User: Which surface does this antibody Fv cover on its target, a response regulator receiver protein from Chitinophaga?

Target: MQKPLLLLIKDTTREKIENEEILYATVEKHYTKIVLINDRNFIVRTSLRRFEKRLPPNLFIRIHKNYIVCLRHIRYVDTVVTMKNGEPLPISKEFKESFLSNFDII

Starting design: VH: EVQLQQSGPELVKPGASVKMSCKASGYTFTSYLMHWVKQKPGQGLEWIGFIYAKFDYTKYNEKFKGKATLTSDKSSSTAYMELSSLTSKDSAVYYCARFNIYYSKIDYWGQGTTLTVSS VL: DVLMTQTPLSLPVSLGDQASISCRSSQSLSDDDGINLLEWYLQKPGQSPKLLIYKASKRFSGVPDRFSGSGSGTDFTLKISRVEAEDLGVYYCFQQGFKPFTFGGGTKLEIK

The predicted pose of the binder on its target:
């Protein structure tokens, strides 16, 4: 079982974030923005690549150089990946085949 | 302060095209979706489609494919809708409305653009 | 397309009455996390629609607590505990669970 995250939010206070709360993560300038299903987000001082390594690979997949998504929170997929918050996110060619391999496509 | 300022009323003849605008201010234009909604006089609301300027991604209600074209200009923070091959059935008030992706809601609406198609 | 059916079409009230407006969808709007992307709007005469409730039950900022939304799946309700004059107008439900996104036909709240 993958460990939850403990993110620094103010001074010495950290908040526990369960992996299943994460909708997606993205690059924001020199930080990673973590968007949650509960209408909250966090900015953390790490690269998206470094952050990706902390996430369970059975739950999270890179879809674009700037986006990693939680598989459980995908609403539908067509030319983009639409998350459960309604936001369409781009799939790049480099990641599309790997992304689709996570699904039993009928 | 979030504002969506739509272009003024249009009176046009059948068969023409019209392009109306929605200028956004008070927020980062590329961070939100822009929906377009039709309201015929004395009737309900009908979703036309949206544009996500961040990726130039558009999605249309199938009813409006071929009728409506959604575009945007990031440098002026302006969304556009062009309606083609106009008929009297296109006479309506058209709204732009901002979708907040962080809260999954349409939170602000423009004042509406009245289109009258008259022979 | 998901059909959104509002009842009643017209709801005459006296000021101070409780009002209840129903919205029914032709398919469930609940996702596997229990989220219902259903919104309620009020359109006052001569104005654009204003958001009241999102995600079926969450009040938008600045909306008085006399407004409440409830329901899940296919059945949704907007309640106004004590109607005031500024509450008069046409109420719409709206779903964003399935494309195309669709509005209900509207419920006109008016004085008896």
């Amino acid at each position: 079982m993958q460990k939850p995250l403990l993110l620094l939010i103010k001074d010495t206070t950290r908040e526990k974030i369960e992996n299943e709360e994460i909708l997606y993560a993205t690059v924001e300038k020199h930080y990673t923005k973590i968007v949650l299903i509960n209408d909250r987000n966090f900015i953390v001082r790490t690269s998206l690549r470094r952050f990706e390594k902390r996430l369970p690979p059975n739950l999270f997949i890179r879809i674009h150089k700037n986006y990693i998504v939680c598989l459980r929170h995908i609403r539908y997929v067509d030319t983009v990946v639409t998350m459960k918050n309604g936001e369409p996110l781009p799939i790049s060619k480099e990641f599309k085949e790997s992304f689709l391999s996570n699904f039993d496509i009928i | 302060e979030v504002q969506l300022q739509q272009s003024g009323p249009e009176l046009v003849k059948p068969g023409a095209s019209v392009k109306m605008s929605c200028k956004a201010s008070g927020y980062t234009f590329t961070s939100y979706l822009m929906h377009w909604v039709k309201q015929k006089p004395g009737q309900g609301l009908e979703w036309i489609g949206f544009i996500y300027a961040k990726f130039d991604y558009t999605k249309y209600n199938e009813k409006f494919k071929g009728k409506a074209t959604l575009t945007s200009d990031k440098s002026s923070s302006t969304a556009y809708m062009e309606l083609s091959s106009l008929t009297s059935k296109d006479s309506a008030v058209y709204y732009c409305a901002r979708f907040n992706i962080y809260y999954s809601k349409i939170d602000y609406w423009g004042q509406g653009t009245t289109l009258t198609v008259s022979s | 397309d998901v059909l959104m059916t509002q009842t009643p079409l017209s709801l005459p009230v006296s000021l101070g009455d409780q009002a209840s407006i129903s919205c029914r969808s032709s398919q469930s709007l609940s996702d596997d996390d229990g989220i219902n992307l259903l919104e309620w709007y009020l359109q006052k005469p001569g104005q654009s629609p204003k958001l009241l409730i999102y995600k079926a039950s969450k009040r938008f900022s600045g909306v008085p607590d006399r407004f409440s939304g409830s329901g899940s799946g296919t059945d949704f309700t907007l309640k106004i505990s004590r109607v005031e004059a500024e509450d008069l107008g046409v109420y719409y439900c709206f779903q964003q669970g399935f494309k195309p996104f669709t509005f209900g036909g509207g419920t006109k709240l008016e004085i008896k």

Model: It covers a patch of strands and loops. The heavy chain surrounds the target's N85, G86, E87 and P88, while the light chain reaches R75, Y76 and K84. Antibody residues carry H: or L: and are numbered sequentially along each chain; target residues have no prefix. Every structure and outcome here is computed by a predictive model, with nothing measured in an assay.

User: What does H:Y52L + H:Y102K do?

Model: It scores below the starting design. H:Y52, in CDR-H2, hydrogen-bonds to E87 and lies against E87 and P88; H:Y102, in CDR-H3, hydrogen-bonds to K33. Leucine cannot make such a bond, but the edited antibody has no reliable placement, and neither edit can be singled out.

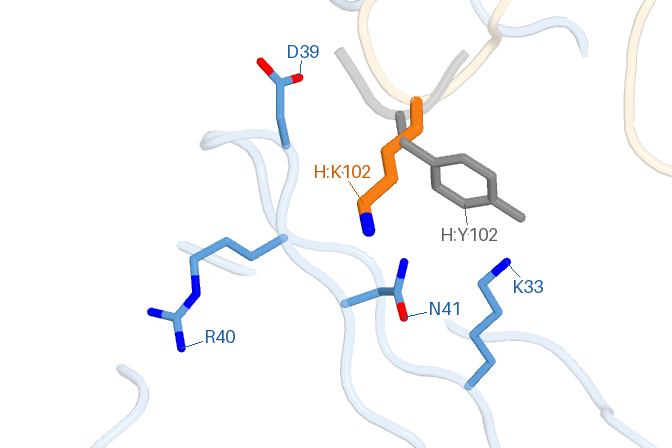
H:Y102K is shown with target K33, D39, R40 and N41, with the old side chain gray, the new one orange and target residues blue. Here and below, any dashes link polar atoms that lie close in one sampled model; the discussion ignores those that don't recur across predictions.

User: How about H:I101F + L:D32S?

Model: This pair is predicted to boost binding and becomes the working design. In CDR-H3, H:I101 touches E87 and bonds to N85 through its backbone; phenylalanine instead spreads over G86, E87 and P88, plausibly a good seat for a flat ring. In CDR-L1, serine replaces a salt bridge to K84 with a hydrogen bond. H:Y102 shifts from K33 to D39, and L:D31 loses its salt bridge to R75. The credit belongs to the pair.

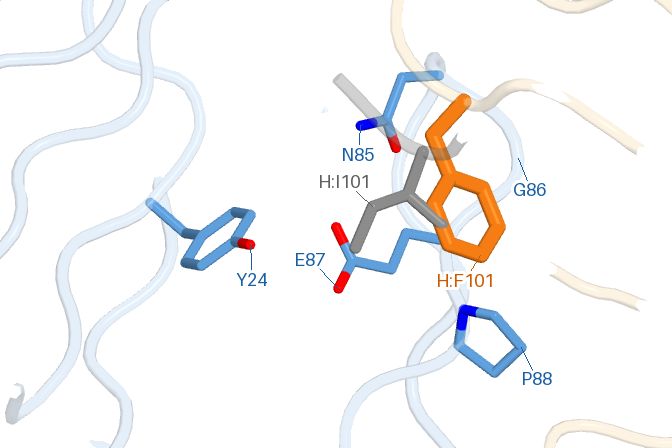
H:I101F is shown with target Y24 and N85 through P88.

User: And H:Y52R + L:K99R?

Model: Expect a weaker binder than the working design. H:R52 keeps the packing, forms a salt bridge with E87 and bonds to the P88 backbone. L:R99, in CDR-L3, stays against Y76, adding a backbone hydrogen bond there and a salt bridge to D78. These favorable-looking contacts do not explain the decline.

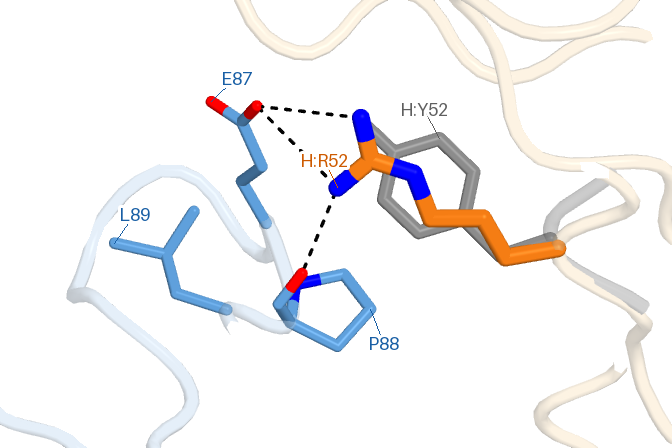
H:Y52R is shown with target E87, P88 and L89.

User: What happens with H:Y57V + H:F101L?

Model: The design scores far below the working design, and its position on the target is uncertain. H:Y57, in CDR-H2, rests on V80 and P88, and H:F101 also covers P88. Removing both rings may leave that proline poorly enclosed.

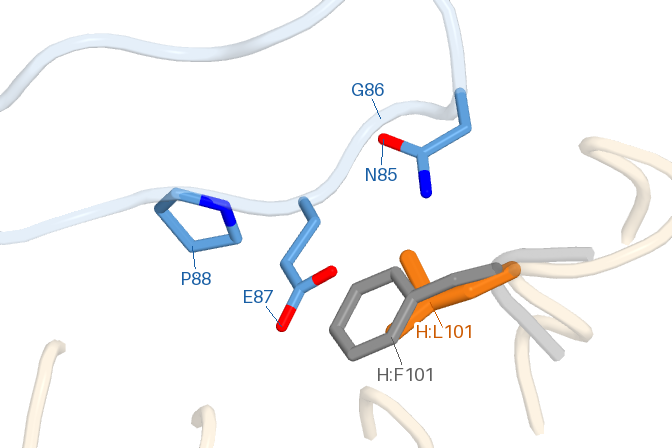
H:F101L is shown with target N85 through P88.

User: What about H:F55I?

Model: Predicted binding is essentially unchanged, so the working design stays. This CDR-H2 position trades phenylalanine's contacts with Y67 and P90 for isoleucine's with P88, L89 and P90. Either hydrophobic side chain seems to serve.

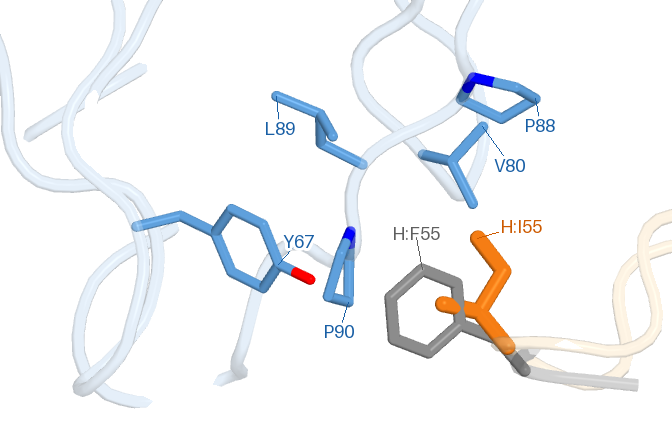
H:F55I is shown with target Y67, V80, P88, L89 and P90.

User: How does H:Y52L + L:S32W fare?

Model: It is predicted to impair binding severely. The edits remove the hydroxyls that bond to E87 and K84, and put a bulky ring in CDR-L1. No trustworthy complex emerges to show which matters more.

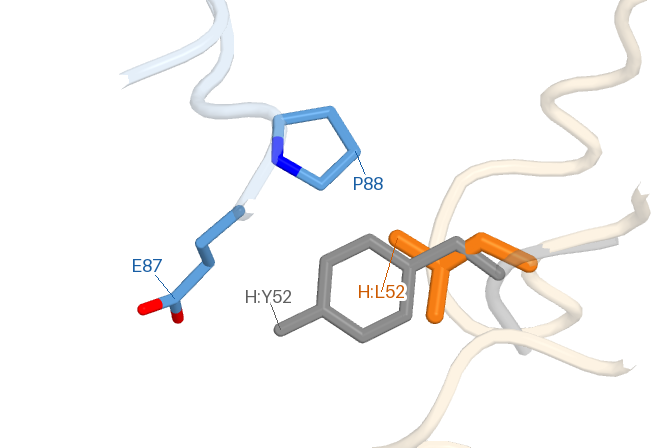
H:Y52L is shown with target E87 and P88.

User: And H:Y52T by itself?

Model: This scores below the working design. Threonine only grazes P88 and loses the bond to E87, apparently too short to replace tyrosine. H:F55 moves from Y67 to V80 and L89, and H:F101 gains a backbone bond to N85, without making up the loss.

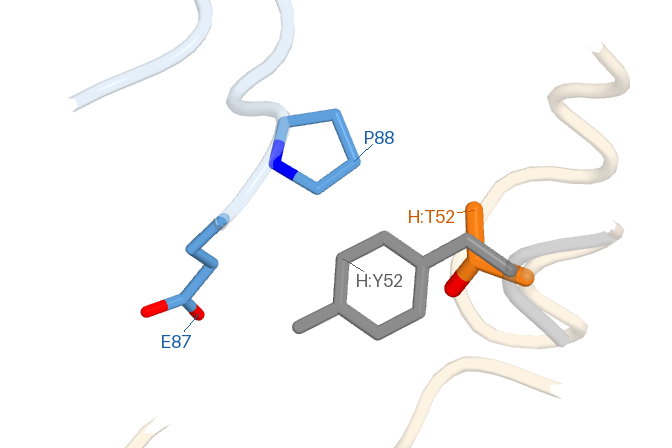
H:Y52T is shown with target E87 and P88.

User: What comes of H:Y57G + H:F101L?

Model: A much weaker binder is expected, with no dependable docking arrangement. Glycine removes the side chain covering V80 and P88, while leucine replaces the ring over G86 to P88. Both designs editing H:Y57 include H:F101L, so their effects cannot be separated.

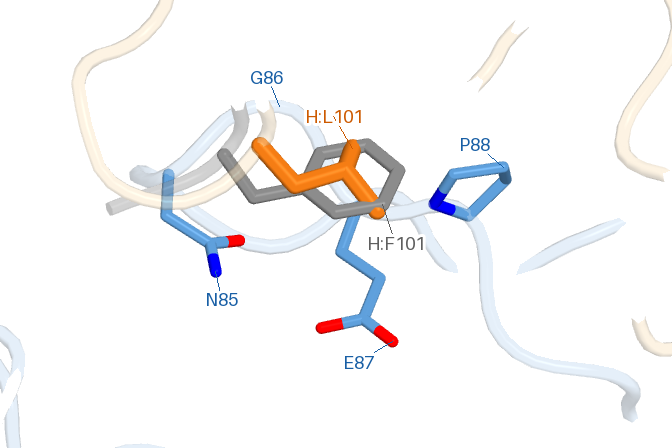
H:F101L is shown with target N85, G86, E87 and P88.

User: What about H:S104G?

Model: It scores about level with the working design and is not kept. The CDR-H3 serine hydrogen-bonds to the N85 backbone, whereas glycine merely brushes N85. That bond appears dispensable.

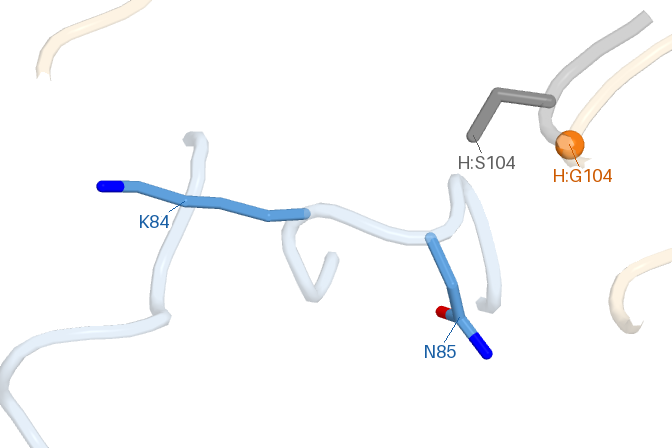
H:S104G is shown with target K84 and N85.

User: And H:Y102S?

Model: This edit is predicted to improve binding and joins the working design. Serine touches D39 as tyrosine does, while H:F99 gains contact with G86 and L:D31 regains its salt bridge to R75. Shedding the ring may let the surrounding loops settle better.

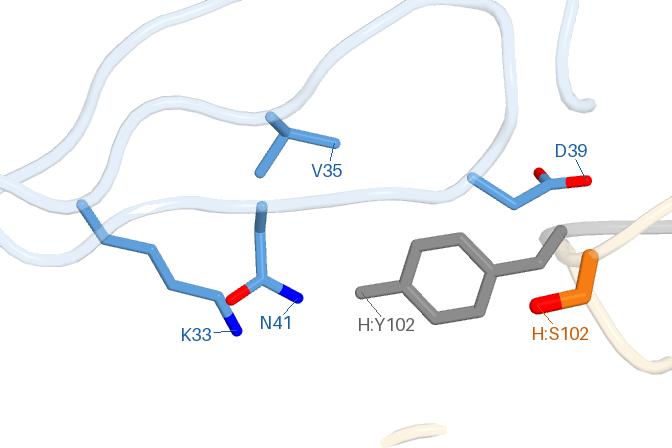
H:Y102S is shown with target K33, V35, D39 and N41.

User: What does H:S102K do?

Model: It makes no real difference to predicted binding, and serine stays. Lysine also touches D39 but forms no salt bridge despite the opposite charge. This tolerance hints that H:Y52L is the costly half of the first design, though the backgrounds differ.

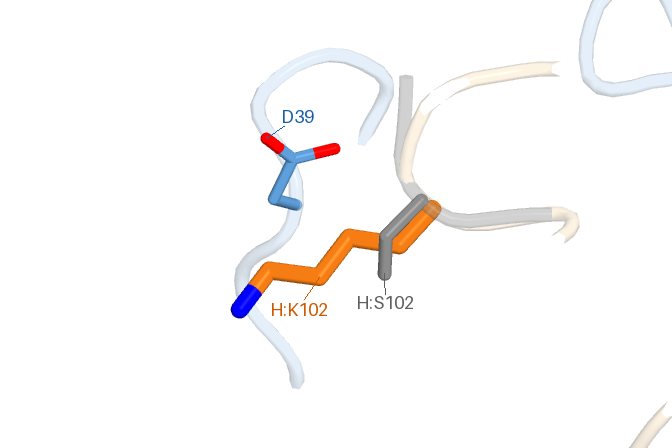
H:S102K is shown with target D39.

User: How about H:F101S + H:Y103I?

Model: Together they are predicted to diminish binding. H:S101 hydrogen-bonds to E87 and, through its backbone, to N85, but gives up G86 and P88. Neighboring H:103 hardly reaches D39 with either side chain. New salt bridges join H:K54 to E87 and L:K55 to D39, while the H:S102 contact with D39 and the L:D31 bridge disappear. The missing ring at H:101 is a plausible cause, though not isolated.

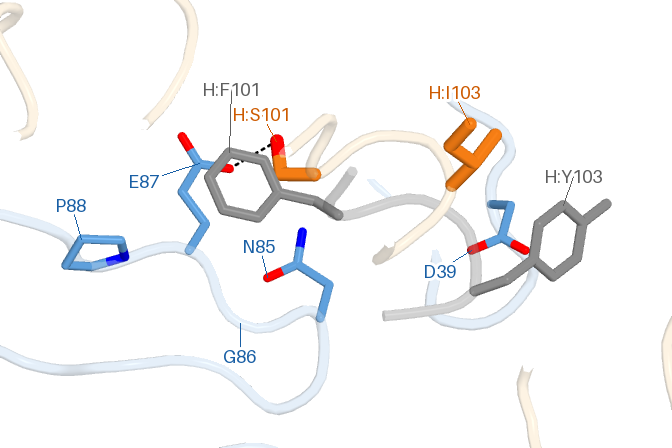
H:F101S + H:Y103I is shown with target D39 and N85 through P88.

User: And H:F101D?

Model: It scores far below the working design. Aspartate makes a backbone bond to N85 but abandons G86 and P88 and puts a negative charge beside E87. L:D31 also loses R75. Repulsion probably compounds the lost packing.

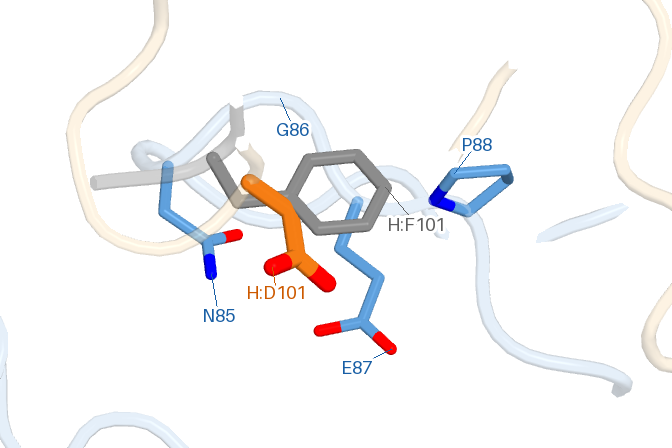
H:F101D is shown with target N85 through P88.

User: What happens with H:Y52M + H:S104L?

Model: Predicted binding is greatly diminished, and the complex cannot be placed with confidence. Methionine lacks the ring and hydroxyl that meet E87 and P88; leucine replaces serine's bond to N85 with bulk. Since glycine is tolerated at H:104, losing that bond is unlikely to be the whole explanation.

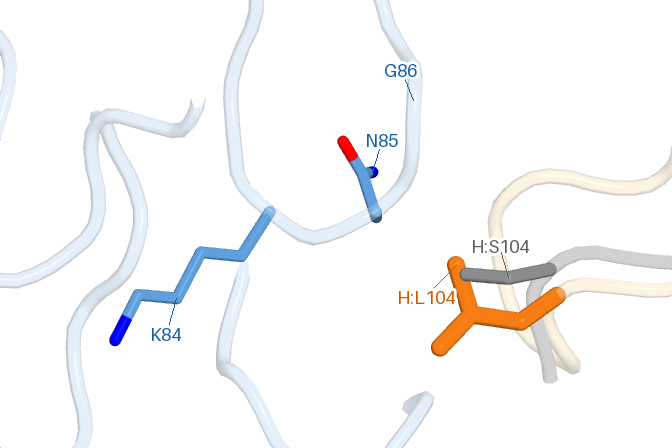
H:S104L is shown with target K84, N85 and G86.

User: What about H:F55I + L:K99Y?

Model: This is expected to be a stronger binder and becomes the working design. H:I55 lies along P88, L89 and P90, where phenylalanine now reaches only P90. L:K99 just skims Y76 and T82, whereas tyrosine settles against Y76. H:F55I alone is neutral in an earlier background, suggesting that the aromatic pairing helps, though the edits may cooperate.

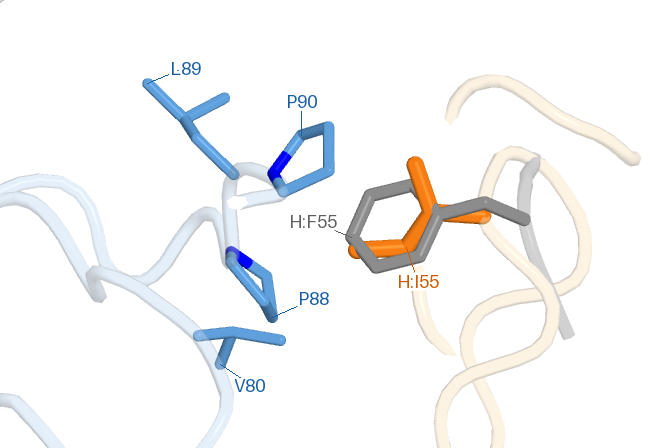
H:F55I is shown with target V80, P88, L89 and P90.

User: And H:K54V + H:I55V?

Model: The pair is predicted to impair binding sharply. H:K54 lightly touches Y67 and E87, and valine there makes no lasting contact. H:V55 keeps P90 but loses P88 and L89. L:F98 gains a backbone bond to Y76, yet the thinner CDR-H2 packing, or the lost positive charge near E87, may outweigh it.

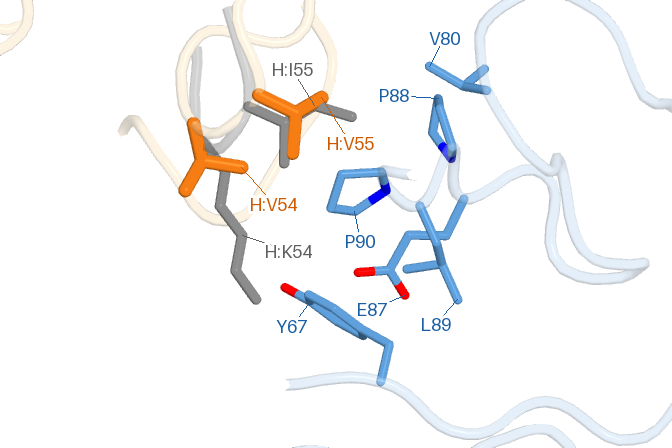
H:K54V + H:I55V is shown with target Y67, V80 and E87 through P90.

User: Which design is best overall?

Model: The one carrying H:F55I + H:I101F + H:Y102S + L:D32S + L:K99Y. It scores far above the start, with a moderately confident predicted interface.

Final design: VH: EVQLQQSGPELVKPGASVKMSCKASGYTFTSYLMHWVKQKPGQGLEWIGFIYAKIDYTKYNEKFKGKATLTSDKSSSTAYMELSSLTSKDSAVYYCARFNFSYSKIDYWGQGTTLTVSS VL: DVLMTQTPLSLPVSLGDQASISCRSSQSLSDSDGINLLEWYLQKPGQSPKLLIYKASKRFSGVPDRFSGSGSGTDFTLKISRVEAEDLGVYYCFQQGFYPFTFGGGTKLEIK

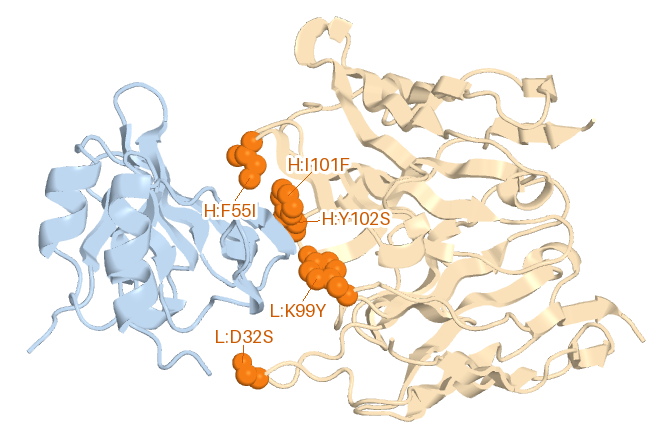
The whole final complex is shown with the target pale blue, the binder pale orange and side chains differing from the start as orange spheres.

User: What does this target want from a binder?

Model: The predictions favor aromatic and hydrophobic cover over G86 to P90: tyrosine at H:52 to pack and bond to E87, phenylalanine at H:101, and isoleucine or phenylalanine at H:55. H:Y57 and H:K54 seem worth keeping, although each is changed only alongside another edit. They also favor serine or lysine over tyrosine at H:102, and probably tyrosine at L:99 against Y76. Serine and glycine both suit H:104. Around the edge, the best model pairs H:K59 with D78, L:D31 with R75, and L:S32 and L:D33 with K84.

The predictions argue against a negative charge at H:101 beside E87, against shrinking the side chains around P88, and against assuming that extra salt bridges can replace a well-seated ring.